# An antibody Fv against an archaeal thioredoxin family protein

A helix glutamate, met by a lysine, a tyrosine and a tryptophan of the starting antibody, marked this site on a thioredoxin family protein from a Thermoplasmatota archaeon. All structures and binding changes were computed, not measured.

Target sequence: MSAEEKPQVSIDFIYSDTCPDCPPARKTVERVTEDMEDVEVNYHKPKDVPDMVTEYGITHVPTIIIDDEVSFVEQVNDKELKDRIEEKL

Starting Fv: VH: QVHLVQSGSELKKPGASVKVSCKASGYGANLQAAKWVRQAPGQGLEWMGWIHALLDKPAYAQGFTGRFVFSLDTSVDTAFLEISSLKTEDTGIYYCATTTIIRLPNGSVPADDLGVWGRGTLVTVSS VL: QSVLTQPPSASGTPGQSVNISCSGSSSNIGSKAVYWYQQLPGTAPKLLIYRNNNRHSGVPDRFSGSKSDTSASLAISGLRSEDEADYYCATYDSSLKMWLFGGGTKLTVL

Predicted starting complex, target first:
């Protein structure tokens, strides 16, 4: 991420390689944000962000954090994700 | 509804050990993390720390890094707190707690609270 | 002494409003979401307010939360005798990398 170009919305997507709900949720995030220039998506495995796991009390994957709020856990659909992102823009 | 069932009260002597259990039950129970809170007689709440299935190790708050061990058995949705070399100042009520997940008809699940608490386990350490 | 500072006690009469404060720092309340718990005598704590100002399921709307700068407040309007309890704020501290409870406030309804 460049300091010169800051997105209006930041999404943190917490996942694991063995999580059956993670691939479909990731496809939804990719599909919804594909054309959103003001949105940045960062993908993390829990082991790489232990402070984030602790702070947000992440108990399940996938977990989708929009800015500083846990917004979706396990499952997400296109409409709800888009609506939530647009509320923050 | 998910609820947490804790094991019964314990009366122990100094130097003994105790193991408190915290089992998640109810529809949708899937215990992946537990936070532990101590309350000594007449005192406030203390975070002891927590255990998450997603991390390599439990996290212990300052003052709880020695004789206190958290473990989690996700196959039976049960978290455990073991206290070794018990001291009289370990007397208190020990609570477990976890995060609530809300499932919506459209598949969205907002999860942003620690709303499920066990009733607590009284541990009394007395000579 | 608690990192999150609450008054040790508060009081009011039925029907009045009361505010319970929670003072912290930039590493906790100033940058992190605040939670409030109610502990009725002889019972486990219960979540009242999550993420600053959201009521947990079943919590009456006379309970509300807010924060400004490095302080948070729990407001209880229309005070009732059943509100007599201990109240705790809680938040994550990024410097200590742990969750914190405030010292608790004993609310008496006179």
């Amino acid at each position: 991420m460049s300091a010169e170009e800051k997105p209006q919305v930041s999404i943190d997507f917490i996942y694991s390689d063995t999580c059956p709900d993670c691939p479909p949720a990731r496809k939804t995030v990719e599909r919804v944000t594909e054309d959103m220039e003001d949105v940045e998506v960062n993908y993390h495995k829990p082991k790489d962000v232990p402070d984030m796991v602790t702070e947000y009390g992440i108990t399940h994957v996938p977990t989708i954090i929009i800015d500083d709020e846990v917004s979706f856990v396990e499952q997400v659909n296109d409409k709800e994700l888009k609506d939530r992102i647009e509320e923050k823009l | 509804q998910v609820h947490l069932v804790q094991s019964g009260s314990e009366l122990k002597k100094p130097g003994a050990s105790v193991k408190v259990s915290c089992k998640a039950s109810g529809y949708g129970a899937n215990l992946q993390a537990a936070k532990w809170v101590r309350q000594a007689p007449g005192q406030g709440l203390e975070w002891m720390g927590w255990i998450h299935a997603l991390l390599d190790k439990p996290a212990y708050a300052q003052g709880f890094t020695g004789r206190f061990v958290f473990s989690l058995d996700t196959s039976v949705d049960t978290a455990f707190l073991e206290i070794s070399s018990l001291k009289t100042e370990d007397t208190g009520i020990y609570y477990c707690a976890t995060t609530t997940i809300i499932r919506l008809p459209n598949g969205s699940v907002p999860a942003d609270d620690l709303g499920v608490w066990g009733r607590g386990t009284l541990v009394t350490v007395s000579s | 002494q608690s990192v999150l500072t609450q008054p040790p006690s508060a009081s009011g009469t039925p029907g009045q409003s009361v505010n319970i404060s929670c003072s912290g720092s930039s590493s906790n309340i100033g940058s992190k979401a605040v939670y409030w718990y109610q502990q009725l005598p002889g019972t486990a704590p219960k979540l009242l307010i999550y993420r600053n100002n959201n009521r947990h399921s079943g919590v009456p709307d006379r309970f509300s939360g807010s924060k400004s700068d490095t302080s948070a407040s729990l407001a209880i309007s229309g005070l009732r005798s059943e509100d007599e309890a201990d109240y705790y704020c809680a938040t994550y501290d990024s410097s200590l990398k742990m969750w914190l409870f405030g010292g608790g406030t004993k609310l008496t309804v006179l």

Binder residues carry VH or VL and are numbered sequentially along each chain. Unprefixed residues are the target's. Each trial was made on, and compared with, the best design up to that point, called the working design.

## CDR-H3 and CDR-H2

Under VH P110R, the predicted interface became stronger, and the edit was kept. Neither side chain at this CDR-H3 position made steady contact. However, VH V109 gained packing on S71 and F72, and VH T99 a hydrogen bond to the G57 backbone, while VH I101 left H60. Removing proline may have let the loop settle, and positive charge may have suited the acidic surroundings.

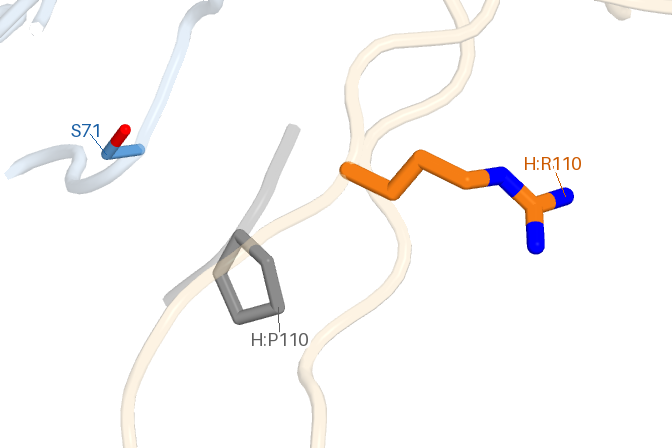
VH P110R with target S71, showing the old side chain in gray, the new in orange and the target in blue. Here and below, any dashes link polar atoms that lie close in one sampled model; a bond that most other predictions lack is treated as absent in the text.

The pair VH L54K/I101A greatly worsened predicted binding. In CDR-H2, the leucine had packed on P46 and V61, which lysine only grazed. In CDR-H3, alanine lost the isoleucine's contact with V73, and the VH R103 salt bridge to E74 also disappeared. Both edits removed nonpolar packing, so either could have been responsible.

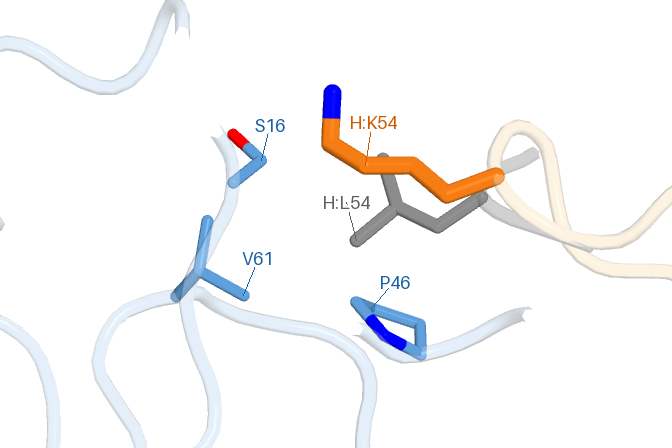
VH L54K with target S16, P46 and V61.

With VH G107R, the modelled hold on the target was essentially unchanged. Glycine had lain at the fringe of F72 and E80, whereas arginine packed on Q75 and formed a salt bridge with E80. An ion pair at the rim may gain little over interactions with water.

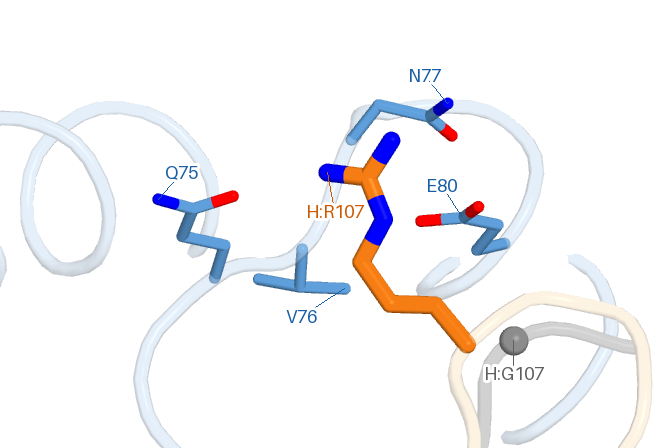
VH G107R with target Q75, V76, N77 and E80.

Predicted binding after VH W50L/T99S was reduced. The CDR-H2 tryptophan had covered V53, T54 and G57 and hydrogen-bonded to T54. Leucine, smaller and lacking a side-chain donor, kept only the T54 packing. Serine lost the threonine's bond to the G57 backbone, and the two effects could not be separated.

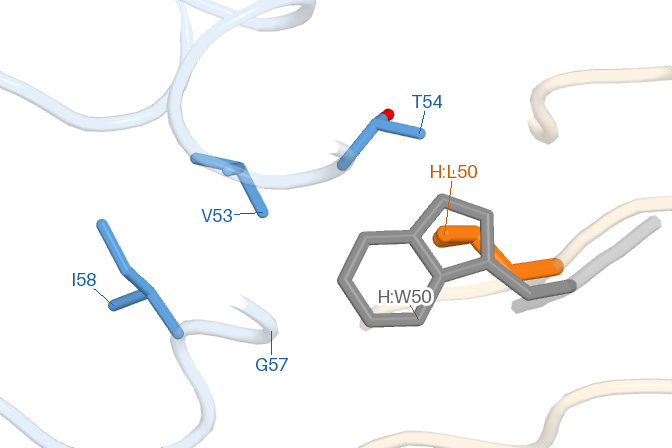
VH W50L with target V53, T54, G57 and I58.

## CDR-L3 and CDR-H3

Under VH T98G with VL Y92D, the computed interface became far weaker, and no reliable pose emerged. The CDR-L3 tyrosine had rested on T54 and E55, while the CDR-H3 threonine only skimmed T59. Aspartate beside E55 could have been repulsive, and glycine could have loosened the base of CDR-H3.

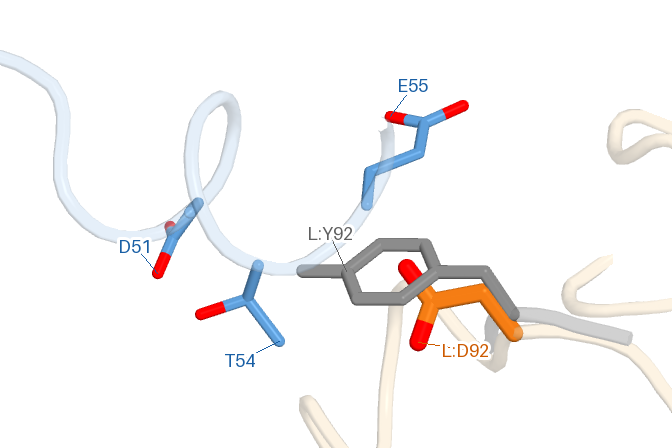
VL Y92D, laid onto the earlier design's pose, with target D51, T54 and E55.

The combination VH N106S/S108K lowered predicted binding. VH position 106 stayed marginal to E80 with either residue. At VH position 108, serine had packed on F72, but lysine lost that contact and lay near R84. Like-charge repulsion was a plausible cause, since even this acidic face has basic spots.

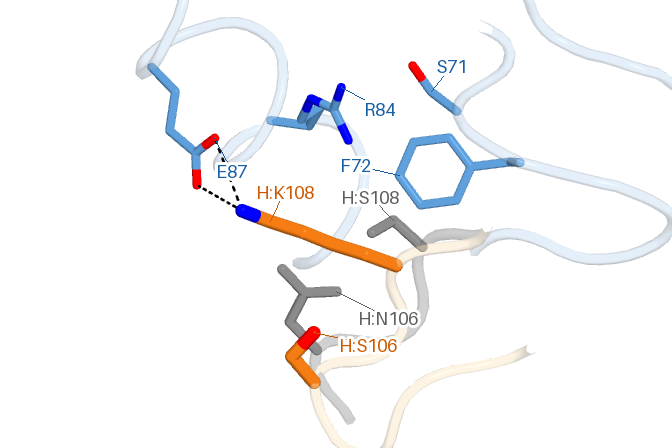
VH N106S/S108K with target S71, F72, R84 and E87.

With VH G107I, the predicted grip stayed about the same. Isoleucine added packing on F72 and E80, but VH T99 and VH V109 lost their hydrogen bonds to the backbones of G57 and S71. Gains and losses may have cancelled.

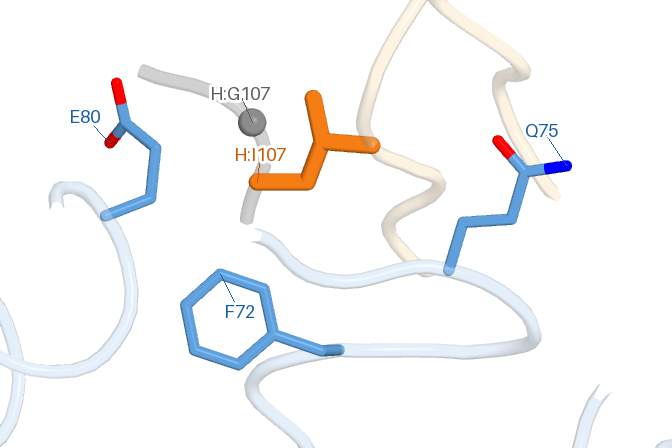
VH G107I, with the old binder laid onto the new pose, beside target F72, Q75 and E80.

## CDR-L3 at the helix

Computed binding after VL W99S was much as before. Tryptophan had packed on T54 and E55 and donated a hydrogen bond to the T54 backbone, whereas serine made no steady contact. The contacts did not explain this tolerance.

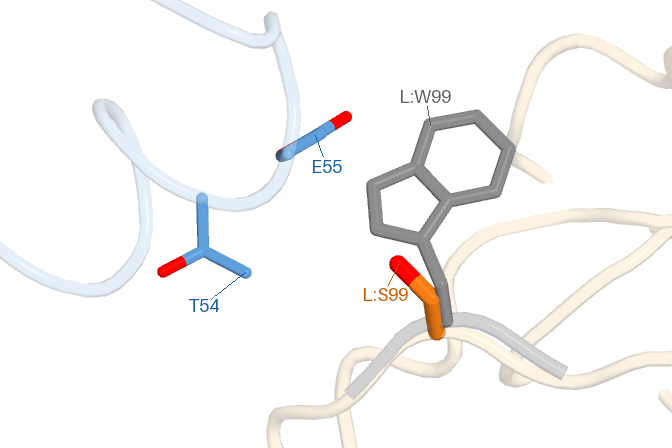
VL W99S with target T54 and E55.

Under VL W99M, the modelled interface became neither stronger nor weaker. The flexible methionine only brushed T54. Elsewhere, VH N30 and VH Q32 engaged H60, possibly offsetting the loss, while VH L55 left V53.

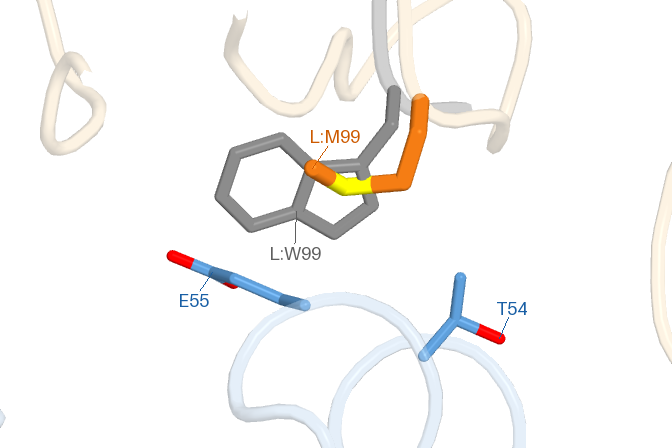
VL W99M with target T54 and E55.

The edit VL Y92I worsened predicted binding. Isoleucine kept the tyrosine's contact with E55 but lost T54, and VL R51 stopped packing on E69. A broad ring probably spanned the two helix residues better than a short, branched chain.

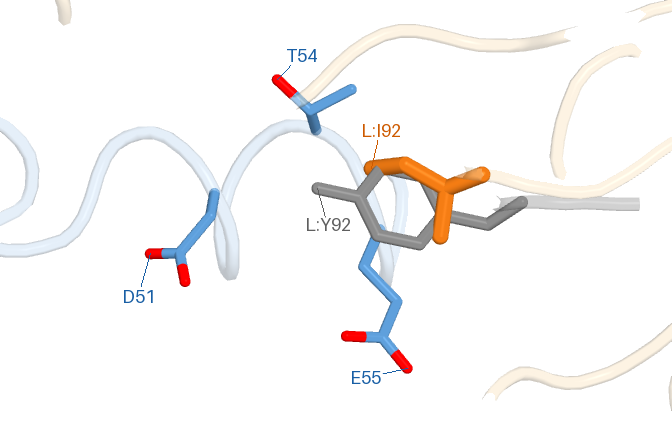
VL Y92I with target D51, T54 and E55.

With VH T98S and VL W99G, the predicted hold loosened sharply. Neither replacement made steady contact, so the threonine's slight touch on T59 and the tryptophan's contacts with T54 and E55 were gone. VL K97 also lost its salt bridge to D51. Because VL W99S had been tolerated, the missing ring alone was an unlikely cause. Glycine's flexibility or altered support beneath CDR-H3 could have mattered.

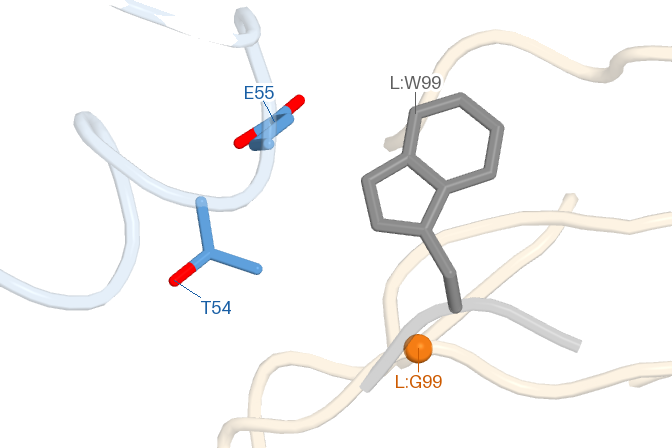
VL W99G with target T54 and E55.

Modelled binding after VL W99L was about level. Leucine scarcely reached T54 and gave up both the hydrogen bond and the E55 packing. Together with serine and methionine, this suggested that the tryptophan contributed less than its contacts implied.

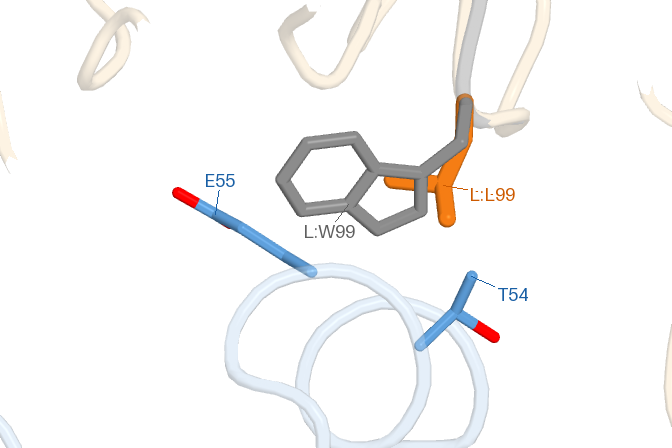
VL W99L with target T54 and E55.

## CDR-H2 and the light-chain loop opposite

Under VH L55F, the predicted interface became weaker. Phenylalanine kept the leucine's contacts with P46 and V53 and added P50, but VH W50 lost its hydrogen bond to T54. The larger ring may have nudged CDR-H2 out of position.

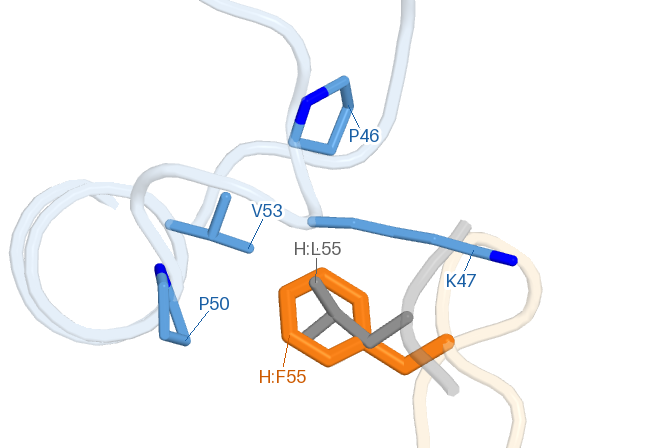
VH L55F with target P46, K47, P50 and V53.

The pairing of VH H52S with VL Y92W improved predicted binding and became the working design. Serine gave up the histidine's packing on V53 and its bond to the I58 backbone, while neighboring VH L54 gained H60. Tryptophan covered T54 and E55, as tyrosine had. A broader ring or extra room in CDR-H2 could have helped, but neither edit was tested alone.

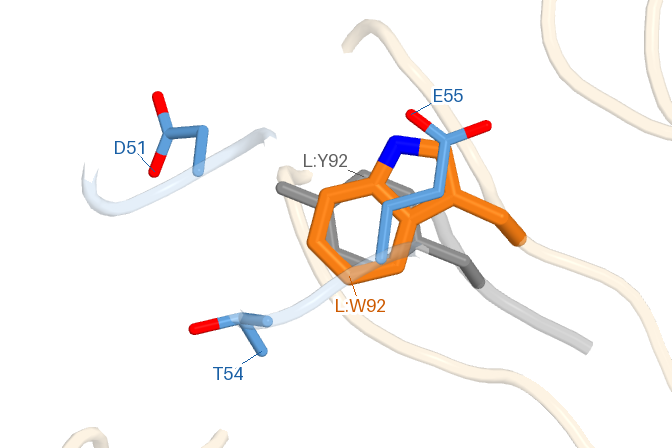
VL Y92W with target D51, T54 and E55.

## Charged positions around the heavy-chain loops

With VH N106D/V109F, the computed hold barely changed. Phenylalanine extended the valine's packing from V73 to E74, and VH D56 formed a salt bridge with K47. Aspartate, however, put a negative charge near E80, where asparagine had been neutral, and may have offset those gains.

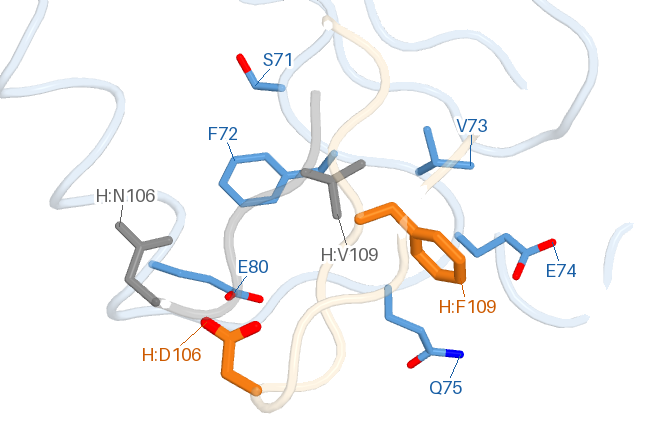
VH N106D/V109F with target S71, F72, V73, E74, Q75 and E80.

Predicted binding after VH D113N was improved, and the edit was carried forward. The CDR-H3 aspartate had made only glancing contact with E55, whereas asparagine hydrogen-bonded to its backbone. An amide can donate to a carbonyl and carries no charge to repel a glutamate, which probably explained the gain. VH D56 also paired with K47, and VH V109 regained packing on S71.

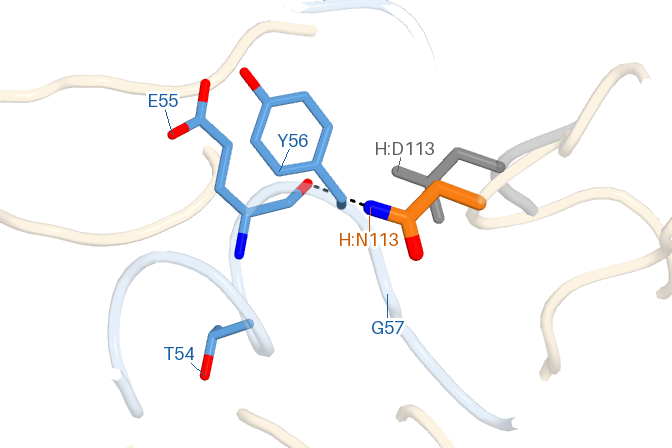
VH D113N with target T54, E55, Y56 and G57.

Under VH D56E, the modelled interface remained about as strong. The longer glutamate lost the aspartate's salt bridge and packing with K47, and VH I101 left V73. The K47 ion pair therefore appeared to contribute little.

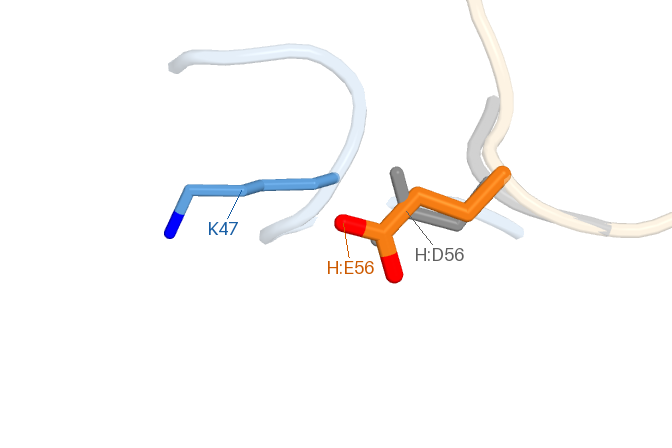
VH D56E with target K47.

## The assembled interface

The best design carried VH H52S/P110R/D113N and VL Y92W. Its predicted binding was far better than that of the starting Fv, and its interface was modelled with confidence.

Final Fv: VH: QVHLVQSGSELKKPGASVKVSCKASGYGANLQAAKWVRQAPGQGLEWMGWISALLDKPAYAQGFTGRFVFSLDTSVDTAFLEISSLKTEDTGIYYCATTTIIRLPNGSVRADNLGVWGRGTLVTVSS VL: QSVLTQPPSASGTPGQSVNISCSGSSSNIGSKAVYWYQQLPGTAPKLLIYRNNNRHSGVPDRFSGSKSDTSASLAISGLRSEDEADYYCATWDSSLKMWLFGGGTKLTVL

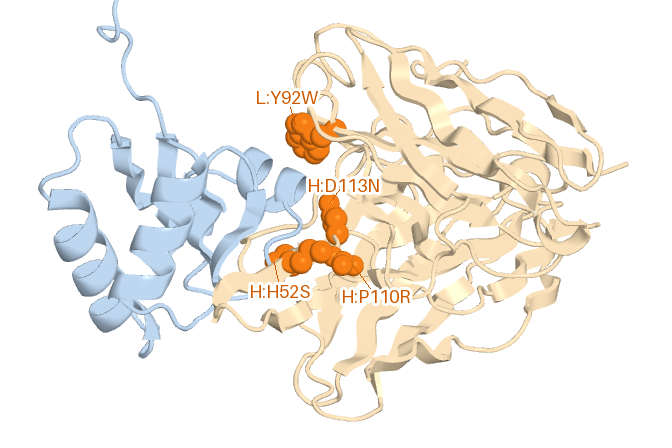
The final complex, with the target in pale blue, the binder in pale orange and side chains that differ from the start as orange spheres.

The predictions favored broad rings against the target helix: an aromatic residue at VL 92 over T54 and E55, and VH W50 over V53, T54 and G57. They also favored leucines at VH 54 and VH 55 against the nonpolar patch around P46, and a neutral donor at VH 113 facing the E55 backbone. Along the V70–V73 strand, the preferred CDR-H3 kept VH I101, VH S108 and VH V109, with arginine replacing proline at VH 110. Support for VH W50, VH L54, VH I101 and VH S108 came only from paired edits.

Salt bridges from VL K32, VL R51, VL K97 and VH R103 to E55, E69, D51 and E74 were retained but never tested directly. VH 107 and VL 99 accepted varied side chains without predicted gain.

The predictions argued against isoleucine at VL 92 and phenylalanine at VH 55. Less certainly, because they came in pairs, they disfavored aspartate at VL 92, lysine at VH 54 or facing R84, trimming VH T98 or VH T99, and glycine at VL 99.